# Side-chain replacements in a nanobody against a PilZ domain-containing protein

The target was a PilZ domain-containing protein from Litorivivens.

Target sequence: MVDSPDGAQRRRHFRLPYPTSDQPVLEAGDVQHRVIEIAEGGIRVILKPSTQLQLDEEISGVIQFRGEHAENVSGHVLRIDIQHVVVQLDKGISQQRVMQEQAYLRKKYPNFLRNPRT

Starting nanobody, numbered sequentially: QVQLQESGGGTVQPGGSLKLSCSAAPEIAGSLVAMGWFRQAPGQEREFVAGIFLVIGRTYYADSVKGRFTISRDNAMNAVYLQMNSVKAEDTAVYYCAATTDEFLRLRPDSFDYWGQGTQVTVSS

A model of the two together, with the target as the first chain:
Amino acid sequence: MVDSPDGAQRRRHFRLPYPTSDQPVLEAGDVQHRVIEIAEGGIRVILKPSTQLQLDEEISGVIQFRGEHAENVSGHVLRIDIQHVVVQLDKGISQQRVMQEQAYLRKKYPNFLRNPRT
Amino acid sequence: QVQLQESGGGTVQPGGSLKLSCSAAPEIAGSLVAMGWFRQAPGQEREFVAGIFLVIGRTYYADSVKGRFTISRDNAMNAVYLQMNSVKAEDTAVYYCAATTDEFLRLRPDSFDYWGQGTQVTVSS
């Protein structure tokens, strides 16, 4: 992982994982999905037995972040595995929002977001 | 790093058709999530044209080409094609095949890891 913008190209999508104790919620209609990872172009949510998501299904809704910030998102189910669902977003999360979330998590969970140089 | 190989560029009259092809080297093909096409006219930024998520087959198009261009993939999911119909002078550009392993991609150049060398498409009357 590049440490500095000196000579570095624009980074790929930054992916921000969440600790279990502080996961935002995606509200899609009457269903709530716990969000365990975000990026500008995608999210990962928990697959529960009651989850009725199918591959390529369109999803739209609102992610409720801490600090009373919410973002409207829309996309489709790209992959379903045993524990998680990956959603690729067409209308995604702003880069600013992702960076602000990283700052919150770094402050609140100083050992969770390890970056020895990643 | 293994490259993408484009083919099919050339000169075509307005209203005509052209088909571009791009194949991914075997070393990267199995890990790709999406492939697509960007284009760049002189003095312009590289812009998204069309893309396809290889496993699910979902396609995306820039507004300027919807209804005229069609992206498709082969059964082995290591090649994509861009069928360009009803071409216009504004379609003249270098077309670049692009591919990514990033499931969280945006349809922007910075989300794509692999790029072809580009193939010129010229629409001339």

All structures and binding outcomes here were computed, not measured.

## Tyrosine in place of Ser111

The first design put tyrosine in place of the binder's Ser111, a CDR3 residue hydrogen-bonded to target His13. The binder ended up with better predicted binding, and this design became the parent for further replacements. Tyr111 packed against His13 and hydrogen-bonded to target Glu40, suggesting that the longer, aromatic side chain usefully bridged these loop residues.

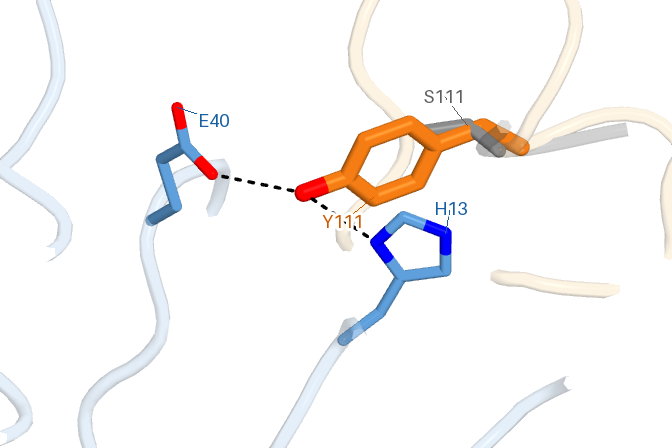
Ser111 (gray) and its tyrosine replacement (orange), with target His13 and Glu40 (blue). Each close-up shows one of several predicted models, with close polar atoms joined by dashes; the text goes by what most predictions agree on, which may be fewer bonds.

## Tryptophan in place of Phe53, proline in place of Tyr60

In CDR2, Phe53 lay against target His76, Leu78 and Gln88, while Tyr60 packed and hydrogen-bonded with target His76 and Asp90. Grafting tryptophan and proline onto the parent greatly loosened its predicted grip. Trp53 kept the same partners, but Pro60 had no lasting contact. Either replacement could have been responsible.

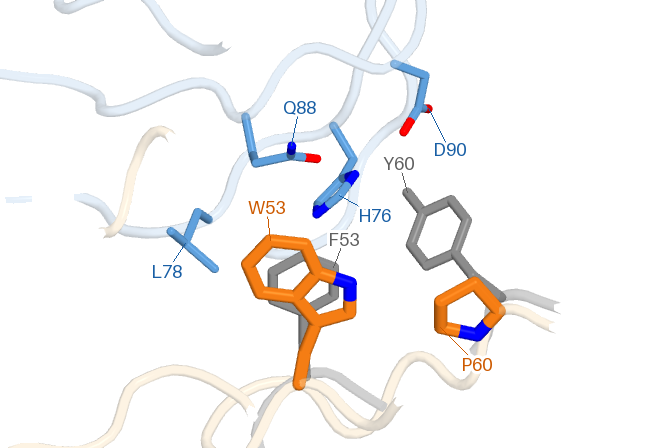
Trp53 and Pro60 replacements, with target His76, Leu78, Gln88 and Asp90.

## Lysine in place of Arg58, leucine in place of Asp110

CDR2's Arg58 formed salt bridges with target Asp56 and Glu58; CDR3's Asp110 hydrogen-bonded to target His13. Introducing lysine and leucine brought a steep decline in predicted binding. The complex could not be modelled reliably, leaving the cause open.

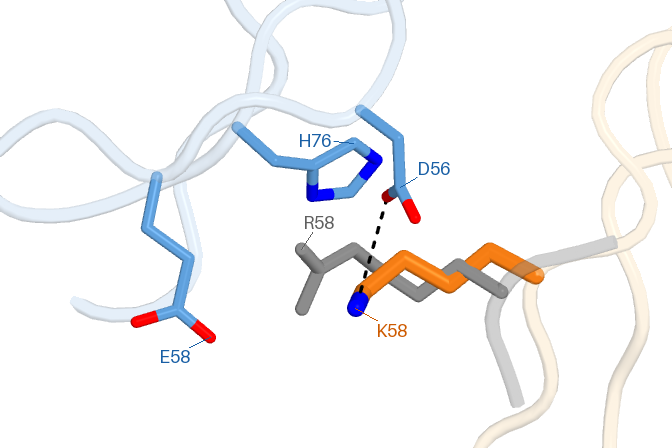
Lysine replacing Arg58, with target Asp56, Glu58 and His76.

## Leucine in place of Phe104

CDR3's Phe104 nestled among target Arg15, Glu37, Ala39, Gly42, Ile43 and Val86. With leucine there, the binder was predicted to bind far worse. No dependable placement emerged, but leucine may have been too small for this site.

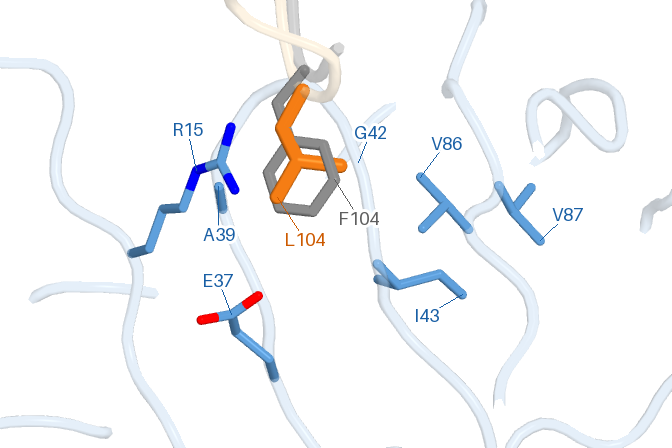
Leucine replacing Phe104, with target residues including Arg15, Glu37, Ile43 and Val86.

## Tyrosine in place of Asp110

The binder's Asp110 held target His13 through packing and both backbone and side-chain hydrogen bonds. Tyrosine here sharply weakened the modelled grip. It rested on target Arg12 instead, while binder Asp102 picked up a hydrogen bond to His13. The bulky ring probably could not reproduce aspartate's close polar fit.

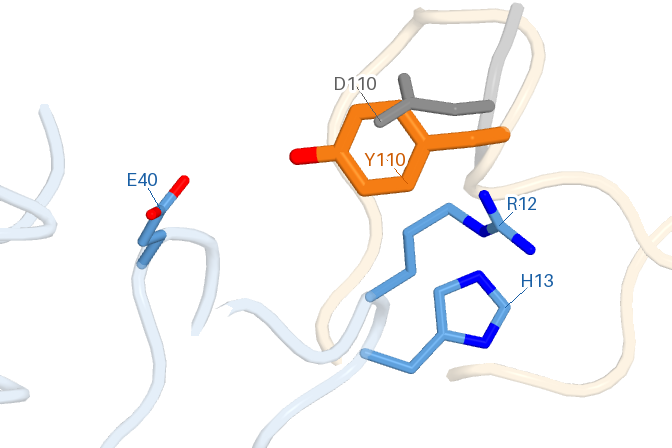
Tyrosine replacing Asp110, with target Arg12, His13 and Glu40.

## Alanine in place of Arg58

Besides forming salt bridges, binder Arg58 touched target His76 and hydrogen-bonded to the backbone of target Asp56. Introducing alanine caused a large fall in predicted binding. The binder's position was uncertain, but losing a long, positive side chain beside acidic residues was a plausible cause.

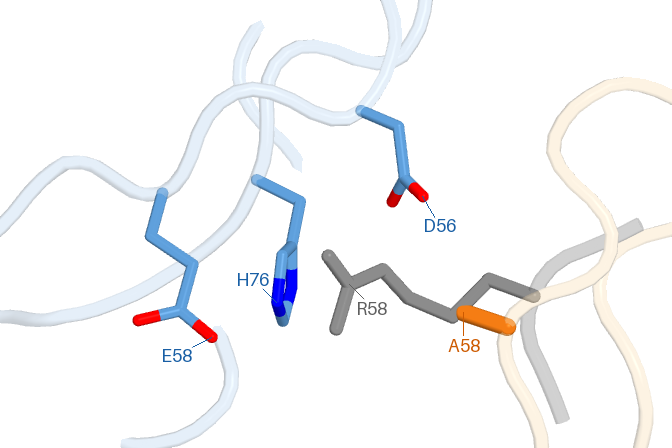
Alanine replacing Arg58, with target Asp56, Glu58 and His76.

## Lysine in place of Arg106, leucine in place of Tyr111

In CDR3, Arg106 lay against target Glu40 and Gly41 and hydrogen-bonded to the target backbone at Leu89 and Asp90; Tyr111 spanned target His13 and Glu40. With lysine and leucine, predicted binding ended up far worse. No trustworthy structure resulted, and the two effects could not be separated.

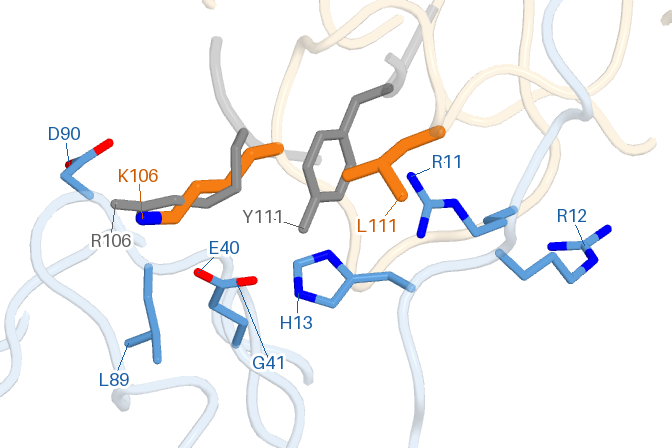
Lys106 and Leu111 replacements, with target residues including His13, Glu40, Gly41 and Asp90.

## Isoleucine in place of Glu103

CDR3's Glu103 touched target Leu78 and Val86 and formed a salt bridge with target Arg79. Grafting in isoleucine greatly loosened the computed grip. Its packing survived, but the salt bridge vanished, and CDR2 lost some contact with target His76. Despite new contacts elsewhere, hydrophobic bulk apparently could not substitute for the charge.

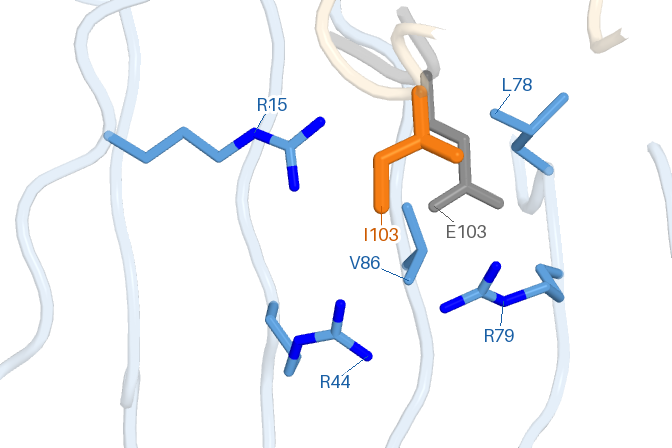
Isoleucine replacing Glu103, with target residues including Leu78, Arg79 and Val86.

## Serine in place of Asp113

CDR3's Asp113 formed a salt bridge with target Arg10. Introducing serine gave no appreciable shift in predicted binding, so the parent stayed. Ser113 had no persistent target contact, suggesting that the bridge had contributed little, as is common for ion pairs exposed to water.

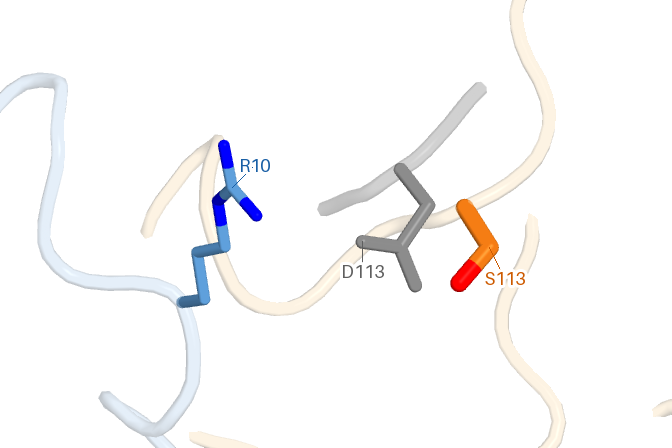
Serine replacing Asp113, with target Arg10.

## Serine in place of Ala29, methionine in place of Arg106

CDR1's Ala29 had no regular target partner, whereas binder Arg106 reached target Glu40, Gly41, Leu89 and Asp90. With serine and methionine, the binder ended up binding better in prediction, and both were carried forward. Ser29 remained unengaged. Met106 kept the packing on Glu40 and Gly41 without arginine's hydrogen bonds, so those seemed dispensable, although neither replacement could be credited alone.

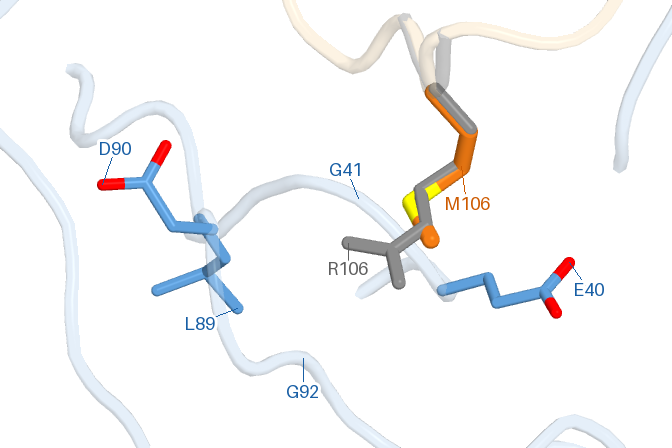
Methionine replacing Arg106, with target residues including Glu40, Gly41, Leu89 and Asp90.

## Glutamate in place of Tyr111

Binder Tyr111 still linked target His13 and Glu40. Placing glutamate here made the new parent's predicted grip much weaker. Glu111 gained hydrogen bonds to His13 but lost the one to Glu40, and some packing disappeared elsewhere. Repulsion between the two glutamates may have outweighed the added bonds.

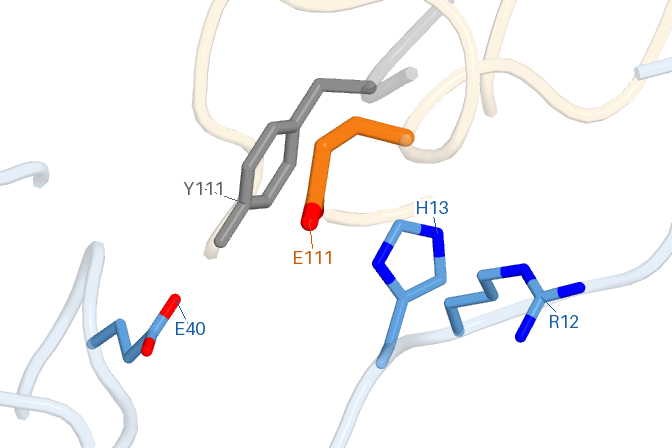
Glutamate replacing Tyr111, with target Arg12, His13 and Glu40.

## Asparagine in place of Tyr60

Binder Tyr60 packed and hydrogen-bonded with His76 and Asp90 on the target's strands. Introducing asparagine improved predicted binding, and this design became the parent. Asn60 only grazed Asp90, so the contacts did not explain the gain.

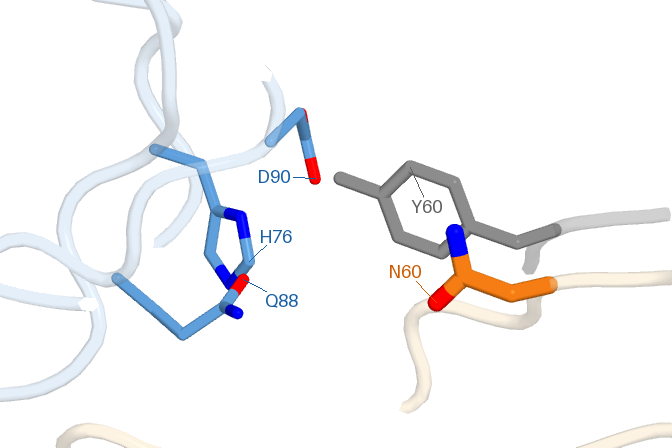
Asparagine replacing Tyr60, with target His76, Gln88 and Asp90.

## Leucine in place of Phe104, in the Asn60 parent

Binder Phe104 occupied the same site in this parent. With leucine, computed binding again ended up far worse. Leu104 touched target Arg15, Ala39 and Gly42 but no longer reached Glu37, Ile43 or Val86, supporting the idea that the site needed the broad aromatic ring.

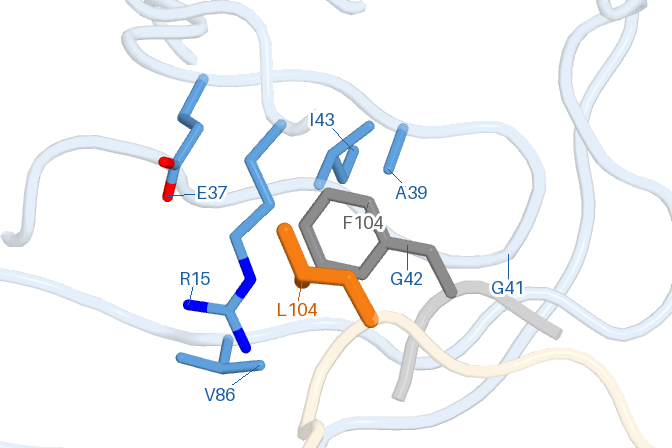
Leucine replacing Phe104, with target residues including Arg15, Ala39, Gly42 and Val86.

## Threonine in place of Tyr111, asparagine in place of Tyr114

In CDR3, Tyr111 engaged target His13 and Glu40, while Tyr114 made no sustained target contact. Grafting in threonine and asparagine loosened the predicted grip. Thr111 still touched His13 but was probably too short to bond with Glu40. Asn114 stayed off the interface, though an indirect effect remained possible.

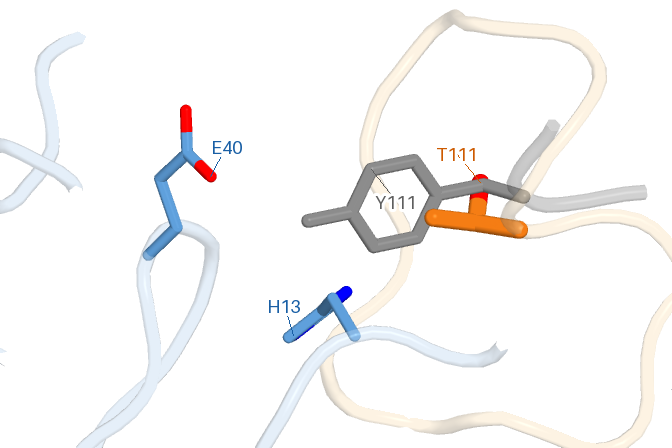
Threonine replacing Tyr111, with target His13 and Glu40.

## Isoleucine in place of Leu105, asparagine in place of Tyr114

CDR3's Leu105 hydrogen-bonded through its backbone to target Gln88; binder Tyr114 had no stable target partner. Introducing isoleucine and asparagine brought a decline in predicted binding. The backbone bond persisted and binder Ile56 gained contact with target Leu78, leaving the loss unexplained. Asn114, shared with the previous design, was a suspect but was never tested alone.

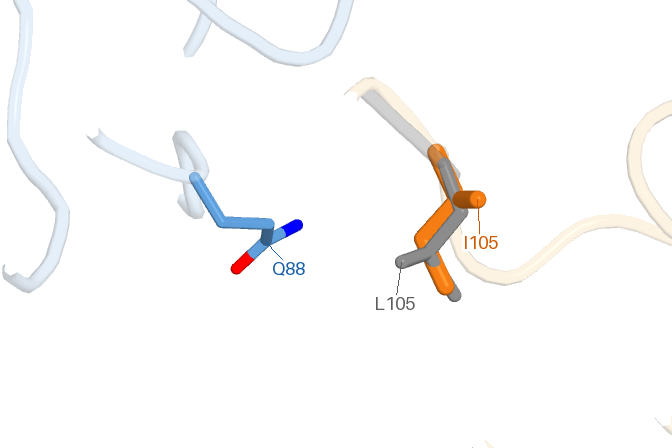
Isoleucine replacing Leu105, with target Gln88.

## Tryptophan in place of Phe53

Binder Phe53 covered the target's strand residues His76, Leu78 and Gln88. With tryptophan as the sole replacement, predicted binding ended up far worse. The unchanged partners offered no explanation, though the larger ring may have fitted awkwardly.

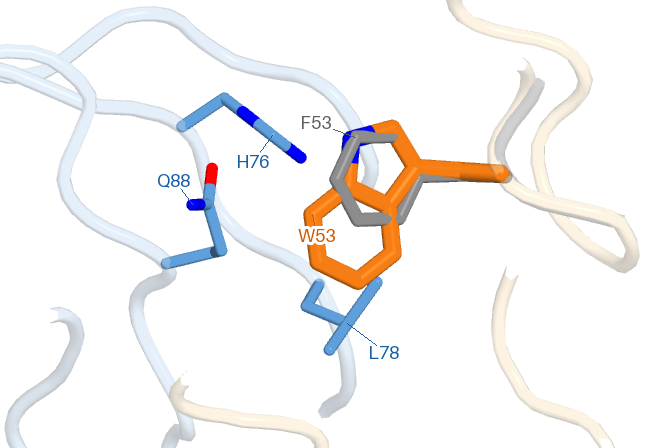
Tryptophan replacing Phe53, with target His76, Leu78 and Gln88.

## Isoleucine in place of Arg58, glutamine in place of Glu103

Binder Arg58 and Glu103 formed salt bridges with target Asp56 and Arg79, respectively. Grafting in isoleucine and glutamine severely weakened the predicted grip. The binder could not be placed with confidence. Losing both charges was a likely cause, consistent with the earlier single replacements.

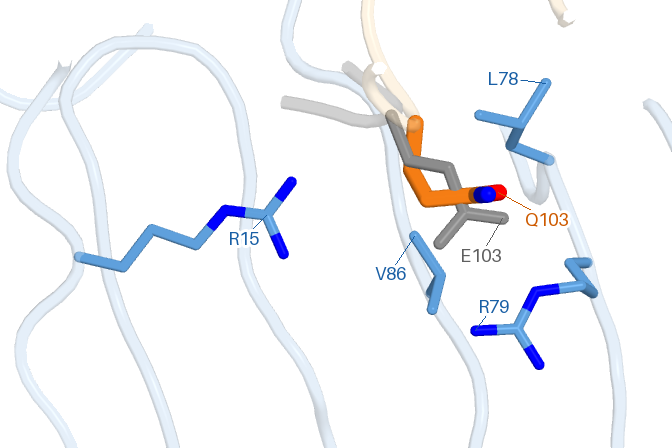
Glutamine replacing Glu103, laid onto the parent's pose, with target Arg15, Leu78, Arg79 and Val86.

## Phenylalanine in place of Gly30, leucine in place of Ala34

Neither Gly30 nor Ala34 in CDR1 consistently touched the target. Introducing phenylalanine and leucine left predicted binding about the same, and neither was kept. The larger side chains also found no lasting target partner, which probably explained the indifference.

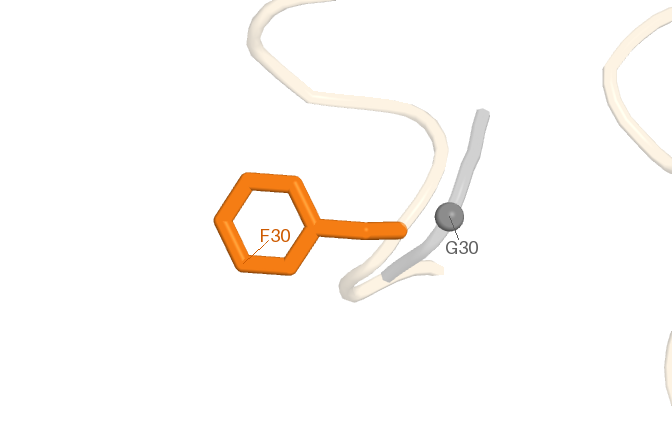
Phenylalanine replacing Gly30, with no target residue near enough to draw.

## What the predictions favor

The best design carried Ser29, Asn60, Met106 and Tyr111. Its interface was confidently modelled, and its predicted binding was far better than the starting nanobody's.

Final sequence: QVQLQESGGGTVQPGGSLKLSCSAAPEISGSLVAMGWFRQAPGQEREFVAGIFLVIGRTNYADSVKGRFTISRDNAMNAVYLQMNSVKAEDTAVYYCAATTDEFLMLRPDYFDYWGQGTQVTVSS

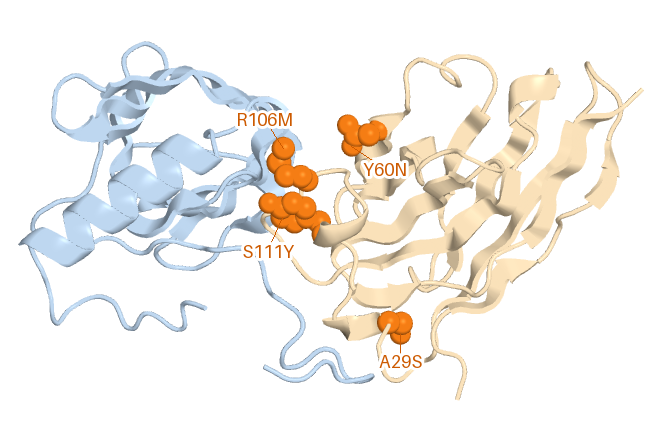
The final complex, with the target pale blue, the binder pale orange and the changed side chains as orange spheres.

The predictions favored an interface carried by the binder's CDR2 and CDR3, with phenylalanine at both 53 and 104. Size seemed to matter: tryptophan at 53 and leucine at 104 were each costly. They also favored complementary charges, with binder Arg58 facing target Asp56 and binder Glu103 facing target Arg79.

At the target's loops, the preferred binder residues were aspartate at 110, bonding to target His13, and tyrosine at 111, reaching both His13 and Glu40. Methionine at 106, tested only alongside Ser29, sufficed to cover target Glu40 and Gly41. Binder position 60 did better with asparagine than tyrosine, while the charge at 113 and added bulk at 30 and 34 mattered little.

The predictions argued against stripping the charge from 58 or 103, resizing either phenylalanine, putting a bulky ring at 110, or placing an acid at 111 beside target Glu40.